# Side-chain replacements in a nanobody against a flavohemoprotein domain

The target is the FAD-binding FR-type domain of the *Yersinia pestis* flavohemoprotein.

Target sequence: RTLRRFRIIKKEQQSEVICSFVLAPEDGGQVLHYKPGQYLGIYIEHESLEFQEIRQYSLTTAPNGKTYRIAVKREEQGTVSNLLHRELNEGDIVRIAPPRGDFFLD

Starting nanobody, numbered sequentially rather than by an antibody scheme: EVQLVESGGGLVKPGGSLRLSCAASGFTISDYALAWFRQAPGKEREFVSAIYESGSTRYVDSVKGRFTISRDNAKNSLYLQMNSLRAEDTAVYYCAAQSIVGYDEGSKTYWGQGTLVTVSS

Predicted complex (target, then binder):
Amino acid sequence: RTLRRFRIIKKEQQSEVICSFVLAPEDGGQVLHYKPGQYLGIYIEHESLEFQEIRQYSLTTAPNGKTYRIAVKREEQGTVSNLLHRELNEGDIVRIAPPRGDFFLD
Amino acid sequence: EVQLVESGGGLVKPGGSLRLSCAASGFTISDYALAWFRQAPGKEREFVSAIYESGSTRYVDSVKGRFTISRDNAKNSLYLQMNSLRAEDTAVYYCAAQSIVGYDEGSKTYWGQGTLVTVSS
Repeated sequence: RTLRRFRIIKKEQQSEVICSFVLAPEDGGQVLHYKPGQYLGIYIEHESLEFQEIRQYSLTTAPNGKTYRIAVKREEQGTVSNLLHRELNEGDIVRIAPPRGDFFLD
Repeated sequence: EVQLVESGGGLVKPGGSLRLSCAASGFTISDYALAWFRQAPGKEREFVSAIYESGSTRYVDSVKGRFTISRDNAKNSLYLQMNSLRAEDTAVYYCAAQSIVGYDEGSKTYWGQGTLVTVSS
């Protein structure tokens, strides 16, 4: 299984502590089908991190075939949640594992 | 400390009814999708039913019309009303919750420890 490069095409502040990110494939292709409640593995690298970090985020919006959307809550004592809020911006690239998880299978 | 604690399991004859409860503590269920899963001896855990934060529900085909999932956000609890029980419904039933938003460690998924339901003559 190969990680796929995605570009942040939209970053929206939803509240004081919640920010959403819309992700589109860099290669311009379609995203894989997912069921709501499956999760997306996002690989995070930054100079402030000793090692790369991997986080799983729920895909809570209906699939559209073109993009993924995640929502991240910034936690006061957090590392990755603050990093995403501060440092991940429109135009940036992240590497993403395909959607998986069986919590909400059809 | 986060916990999901199932209760209401037991022994019941075919055709009978049970109501399962799942009490959540350490988090507020209103921002979570909730589900019931079950695991029969020697089998993999299988999906039974889900209720989303919107109130929408889903059921595996084998329980449609017999089982009803519900949530009570004020009591921080999830329920499964099981009617017309059959021997094949015998299993350990688990409640589960998954967060809508990602926290610092990512999206959170919690599982209960299970409650046994035995349907037998």

All structures and binding outcomes here are computed predictions, with no experimental support.

## 1. G102D

The first step replaces Gly102 in the binder's CDR3, which forms backbone-to-backbone hydrogen bonds with target Ala71 and Lys73. After G102D, the binder is predicted to hold the target more loosely than the parent, the best design so far. No reliable complex emerges, perhaps because the backbone pairing leaves little room for a side chain.

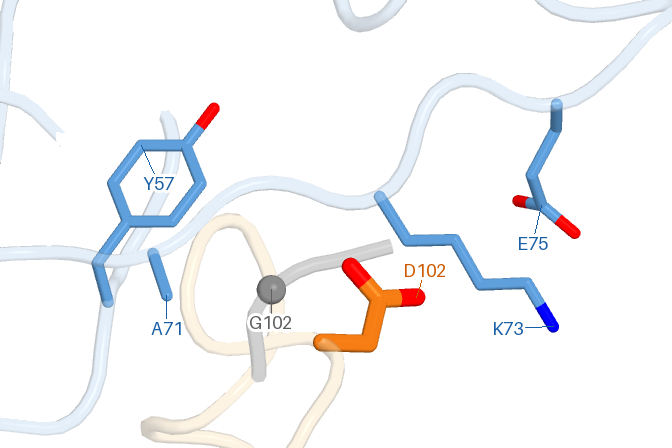
G102D overlaid on the parent's pose, with the old residue gray, the new one orange and target Tyr57, Ala71, Lys73 and Glu75 blue. Here and below, any dashes link polar atoms that lie close in one sampled model; only those that persist from model to model count as bonds in the text.

## 2. S99P/V101I

In CDR3, the Ser99 backbone hydrogen-bonds to target Ser58, and Val101 rests against target Ala71. For S99P/V101I, computed binding is lower. The binder's placement becomes uncertain; proline may distort the loop, although its effect cannot be separated from that of isoleucine.

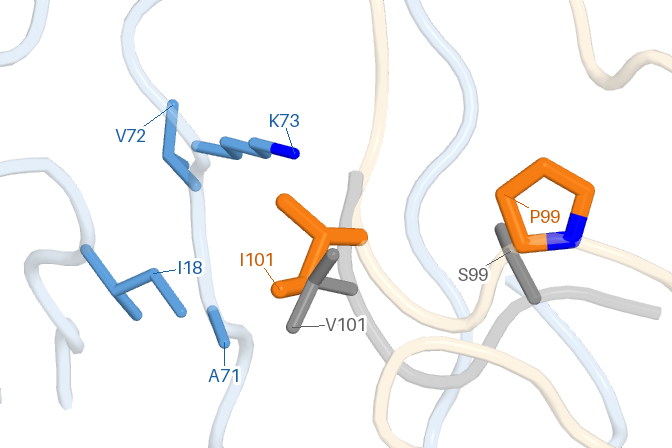
S99P/V101I with target Ile18, Ala71, Val72 and Lys73.

## 3. D104T

The side chain of binder Asp104 hydrogen-bonds to the backbone of target Thr79, Val80 and Ser81, and to that serine's hydroxyl. For the D104T variant, predicted binding deteriorates. No dependable pose remains. The carboxylate probably caps the start of the target helix, where exposed amide groups favor a negative charge that threonine lacks.

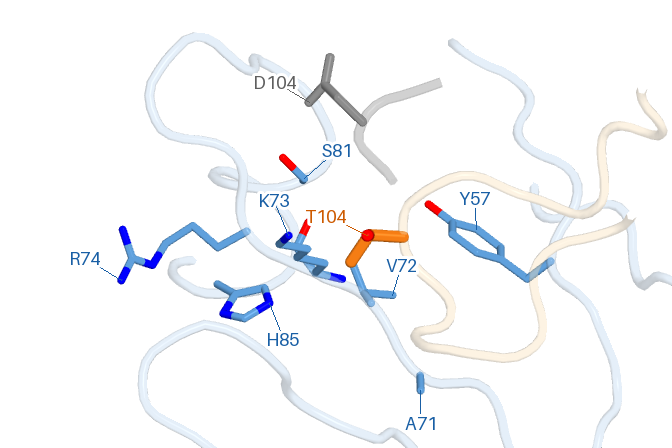
D104T on the parent's pose, with target Tyr57, Lys73 and Ser81.

## 4. G102D/Y103E

Binder Gly102 pairs with the target backbone, while its neighbor Tyr103 lies against target Lys73 and Glu75. With G102D/Y103E, modelled binding suffers. The complex is poorly defined. G102D is already unfavorable alone, so any repulsion between the new glutamate and target Glu75 remains conjecture.

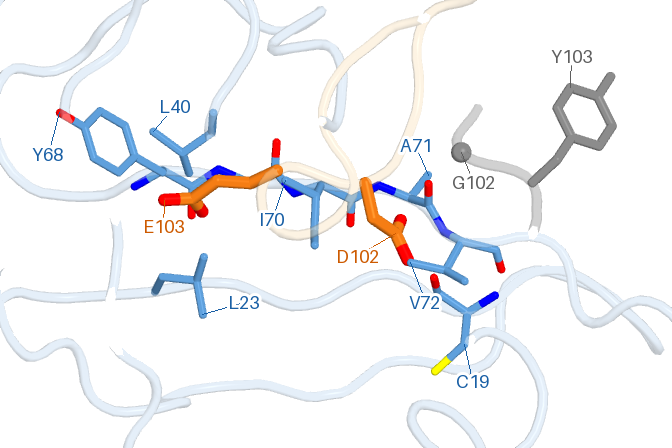
G102D/Y103E on the parent's pose, with target Tyr68, Arg69, Ile70 and Ala71.

## 5. I100P/V101T

Binder Ile100 and Val101 contact target Thr60 and Ala71, respectively. Predicted affinity for I100P/V101T is compromised, and the starting design remains the parent. The variant finds no convincing position, possibly because proline constrains the loop or because threonine makes a nonpolar contact more polar.

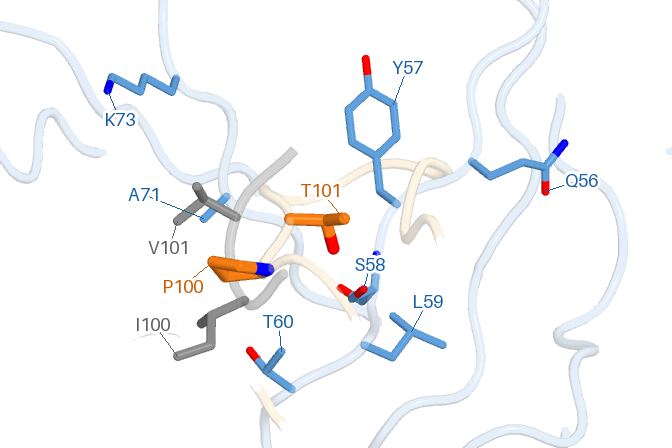
I100P/V101T on the parent's pose, with target Ser58, Thr60 and Ala71.

## 6. A33L/Q98T

Ala33 in CDR1 touches target Phe104, and Gln98 in CDR3 touches target Phe103 and Phe104. Should the binder carry A33L/Q98T, its affinity is expected to rise greatly, and this variant becomes the parent.

Binder Leu33 reaches target Pro36, Thr60 and Phe103, while binder Thr98 keeps contact with target Phe103 and hydrogen-bonds to target Ser58. Binder Phe47 and Ala50 also meet target Pro36, although binder Ser99 and Ser107 each give up a hydrogen bond to target Ser58. Leucine plausibly fills space that alanine leaves empty, and threonine offers a compact polar partner, but neither can be credited separately.

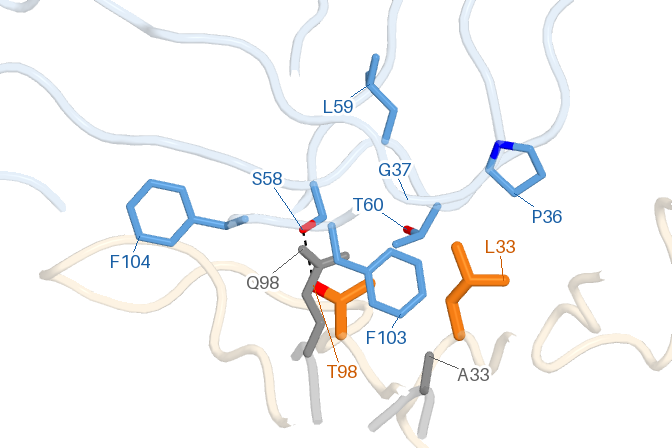
A33L/Q98T with target Pro36, Ser58, Thr60, Phe103 and Phe104.

## 7. G106Y

Gly106 in CDR3 only grazes target Arg55, Gln56 and Tyr57. After G106Y, the binder is predicted to hold the target far more loosely than the parent does. No clear pose results, suggesting that the loop needs glycine's small size or backbone freedom here.

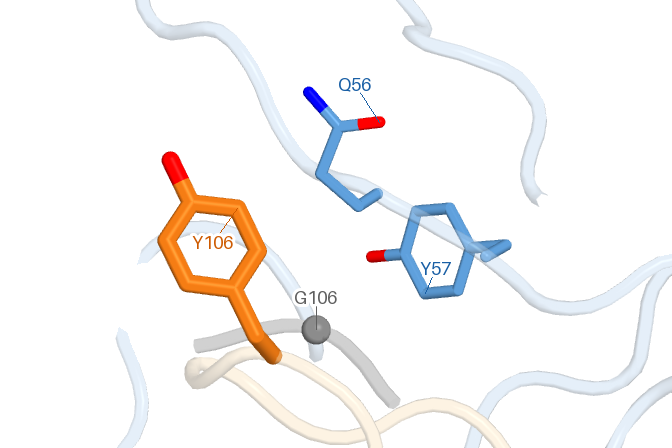
G106Y with target Gln56 and Tyr57.

## 8. L34V/A50V

Leu34 in CDR1 makes no persistent target contact, and Ala50 in CDR2 touches target Pro36. For L34V/A50V, computed binding is about steady, and the parent is kept. Binder Val34 likewise lacks a stable contact and binder Val50 still meets target Pro36, so the extra bulk at position 50 appears tolerated but unproductive.

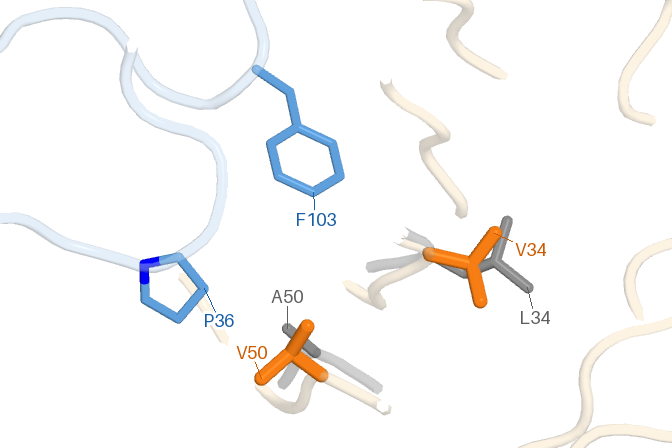
L34V/A50V with target Pro36 and Phe103.

## 9. L33K/D104K

Binder Leu33 sits against target Pro36, Thr60 and Phe103, and binder Asp104 caps the target helix. For the L33K/D104K variant, predicted binding deteriorates sharply. The complex cannot be placed reliably. Either lysine could be responsible, since one brings charge to a largely nonpolar patch and the other reverses the cap's charge.

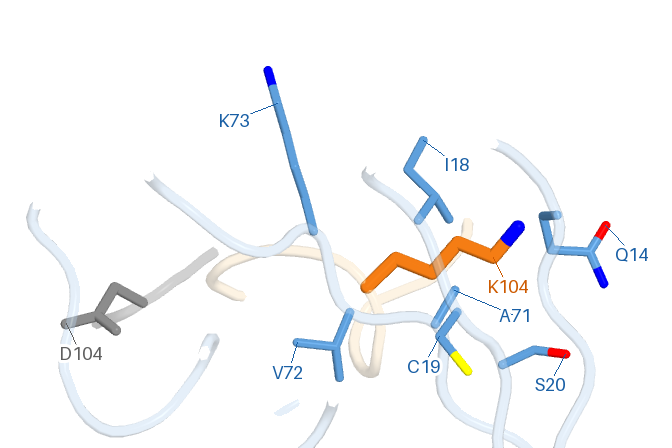
D104K on the parent's pose, with target Ile18, Ala71 and Lys73.

## 10. G102S/D104Y

Binder Gly102 bonds to the target strand at Ala71 and Lys73, and binder Asp104 to the helix. With G102S/D104Y, modelled binding suffers severely. No trustworthy arrangement appears; serine may crowd the strand, and tyrosine is an unlikely substitute for a small anionic cap.

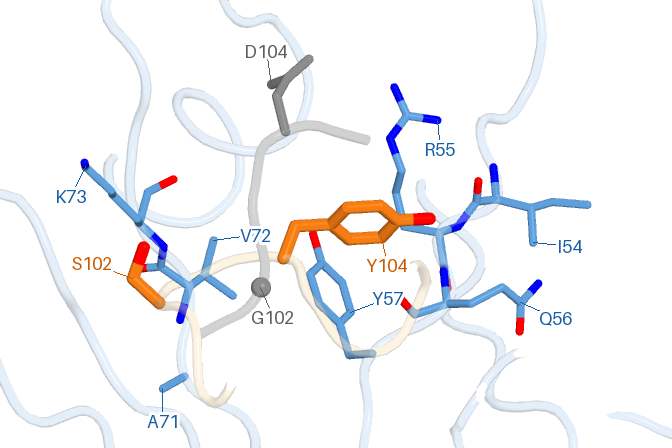
G102S/D104Y on the parent's pose, with target Arg55, Tyr57, Ala71 and Lys73.

## 11. A35V

Ala35 in CDR1 lies against target Phe103. Predicted affinity for A35V is essentially unaltered, and the replacement is not carried forward. Valine keeps the same contact, while binder Trp111 loses one with target Leu105. Either small nonpolar side chain seems adequate.

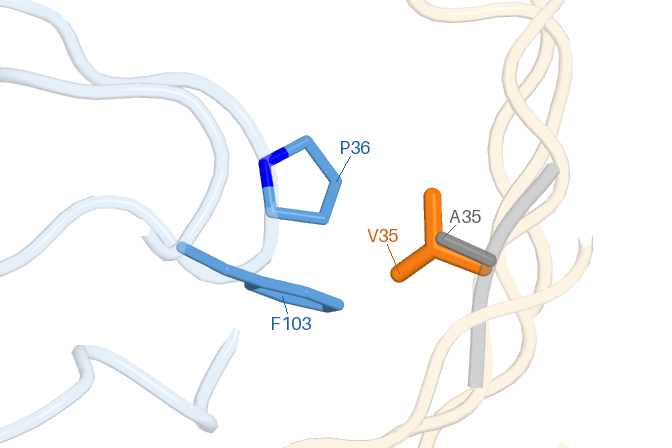
A35V with target Pro36 and Phe103.

## 12. Y103V/D104G

Binder Tyr103 leans on target Lys73 and Glu75, beside the cap formed by binder Asp104. Should the binder carry Y103V/D104G, its affinity is expected to fall steeply. Its position is unresolved, plausibly because both the aromatic surface and the capping carboxylate are gone.

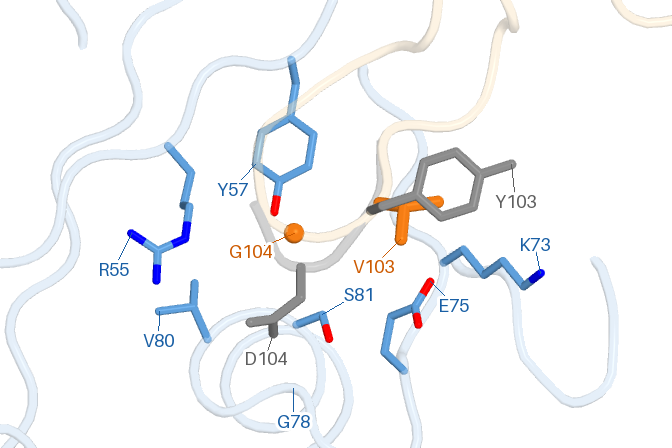
Y103V/D104G with target Lys73, Glu75, Val80 and Ser81.

## 13. A97Y/S107F

Binder Ala97 scarcely reaches target Phe103, whereas binder Ser107 pairs backbones with target Gln56 and hydrogen-bonds to the backbone of target Ser58. After A97Y/S107F, the binder is predicted to hold on much more loosely than the parent.

Binder Tyr97 remains peripheral. Binder Phe107 keeps the backbone pairing and touches target Tyr39, Gln56, Tyr57 and Phe104, but has no hydroxyl for target Ser58. That lost bond may outweigh the added packing, though the tyrosine could also disturb the base of the loop.

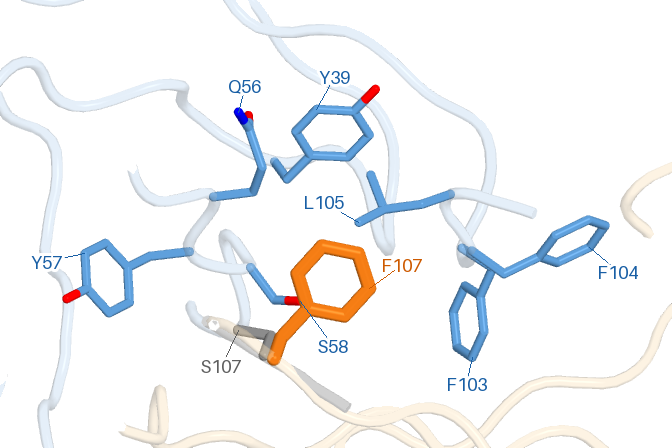
S107F with target Tyr39, Gln56, Tyr57, Ser58 and Phe104.

## 14. A97R/G106I

Binder Ala97 lightly brushes target Phe103, as binder Gly106 does target Arg55 through Tyr57. For A97R/G106I, computed binding is far lower. No credible pose is found. Losing the glycine may suffice, as in step 7, so arginine's share is unknown.

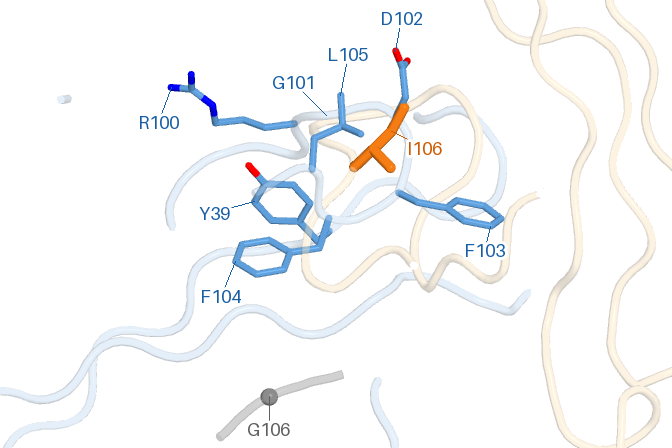
G106I on the parent's pose, with target Tyr39, Asp102, Phe103 and Phe104.

## 15. T98R/D104N

Binder Thr98 hydrogen-bonds to target Ser58, and binder Asp104 to the target helix. For the T98R/D104N variant, predicted binding deteriorates.

The pose shifts: binder Arg98 bonds to the backbone of target Asp102, Phe103 and Leu105, and binder Asn104 leaves the helix for target Tyr39, Gln56 and Tyr57. Binder Glu53 gains a salt bridge to target Arg69, but binder Gly102 and Tyr103 lose contacts with target Lys73. The new interactions apparently fail to make up for the original CDR3 anchoring.

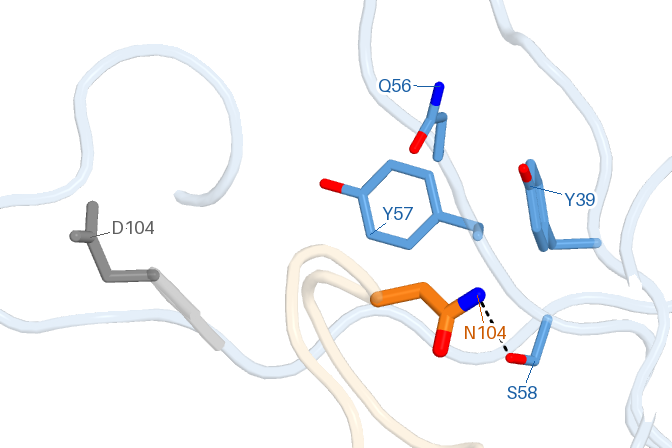
D104N with target Tyr39, Gln56, Tyr57 and Ser58, the parent overlaid on the new pose.

## 16. Y52R

Tyr52 in CDR2 lies across target Pro36, Thr60, Thr61 and Ala62. With Y52R, modelled binding improves, and this variant becomes the parent.

The arginine hydrogen-bonds to the backbone of target Thr60. Binder Leu33, Phe47 and Ala50 leave target Pro36; the first two gain target Leu105, and the phenylalanine also reaches target Asp106. The benefit may come from a long donor reaching a backbone carbonyl, from this repacking, or from both.

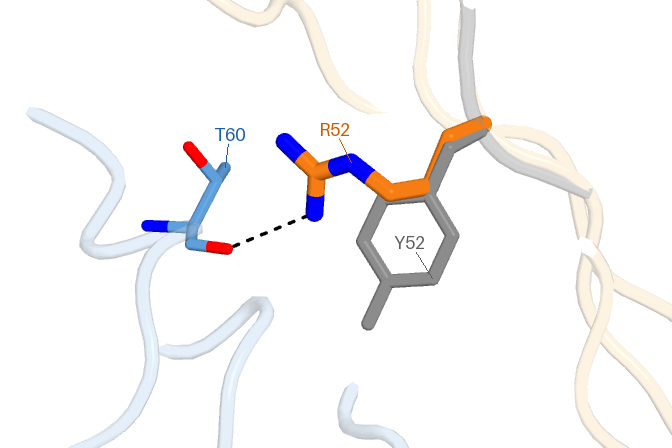
Y52R with target Thr60, the parent overlaid on the new pose.

## 17. R52T/D104S

Binder Arg52 and Asp104 both bond to the target backbone, at Thr60 and the helix respectively. Predicted affinity for R52T/D104S is severely compromised. No well-defined complex forms; threonine is probably too short to reproduce the arginine's bond, and serine lacks the cap's charge.

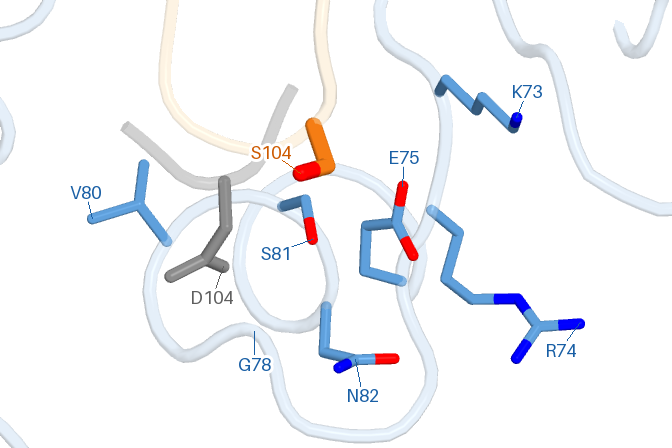
D104S with target Glu75, Gly78, Val80 and Ser81.

## 18. T98Y/S107K

Binder Thr98 and Ser107 both hydrogen-bond to target Ser58. Should the binder carry T98Y/S107K, its affinity is expected to fall sharply.

Binder Tyr98 instead contacts target Phe104, and binder Lys107 lies against target Tyr39 and Gln56, keeping the backbone pairing. Binder Leu33 and Ala35 exchange target Phe103 for Phe104. Neither new side chain bonds to target Ser58, which suggests that small hydroxyl residues suit this site.

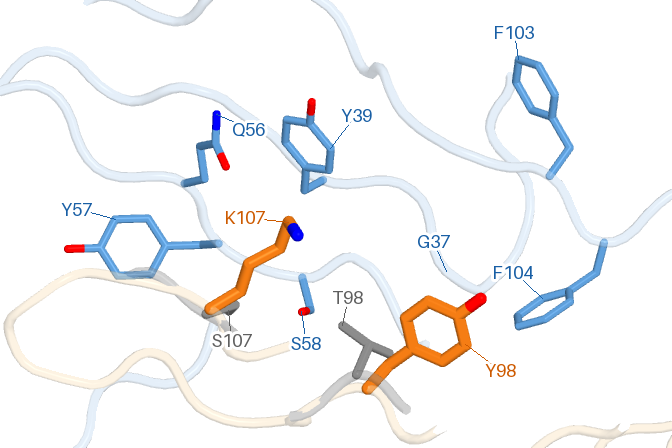
T98Y/S107K with target Tyr39, Gln56, Ser58, Phe103 and Phe104.

## 19. G106A

Binder Gly106 makes only glancing contact with target Arg55, Gln56 and Tyr57. After G106A, the binder is predicted to hold the target far more loosely than the parent does. An added methyl group is enough to leave the pose uncertain. Direct contacts do not explain this; the loop may require a conformation or close fit available only to glycine.

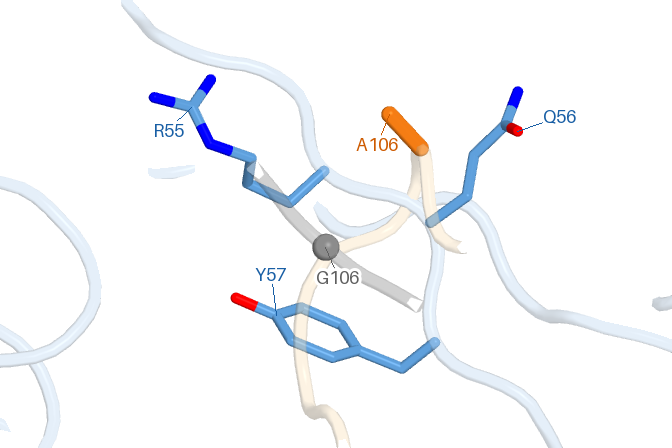
G106A on the parent's pose, with target Arg55, Gln56 and Tyr57.

## What the target wants from a binder

The best design is that of step 16, which carries A33L/Y52R/Q98T and is predicted to bind far better than the starting nanobody, with a confidently modelled interface.

Final sequence: EVQLVESGGGLVKPGGSLRLSCAASGFTISDYLLAWFRQAPGKEREFVSAIRESGSTRYVDSVKGRFTISRDNAKNSLYLQMNSLRAEDTAVYYCAATSIVGYDEGSKTYWGQGTLVTVSS

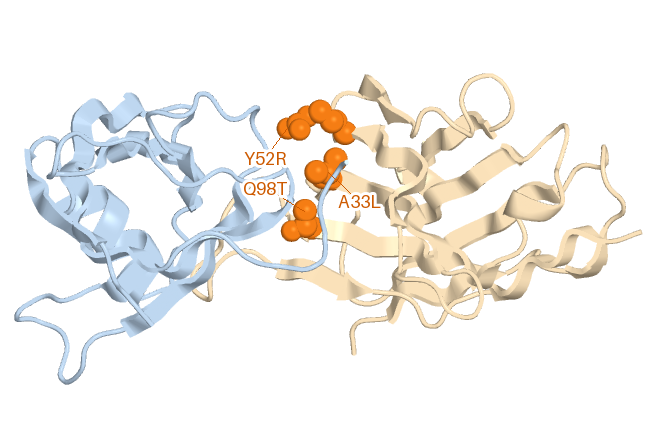
The final complex, with the target pale blue, the binder pale orange and the A33L/Y52R/Q98T side chains as orange spheres.

The predictions favor a CDR3 that engages the target backbone: binder Gly102 pairing with a strand, Asp104 capping a helix, and Gly106 probably permitting the loop's shape. They also favor small hydroxyl residues at binder positions 98 and 107, both bonded to target Ser58, although neither position is varied alone.

Nonpolar packing carries much of the remainder. Binder Leu33, Ala35, Phe37, Phe47 and Trp111 gather around target Phe103 through Leu105, with valine tolerated at binder positions 35 and 50 in the step 6 design. Binder Arg52 is preferred over tyrosine and bonds to the backbone of target Thr60, while binder Arg45 forms a salt bridge with target Asp102.

The predictions disfavor adding side chains at binder positions 102 and 106 or replacing binder Asp104. On the weaker evidence of paired replacements, they also disfavor proline at binder positions 99 and 100, lysine at 33, loss of the tyrosine at 103, and bulky residues at 97, 98 and 107.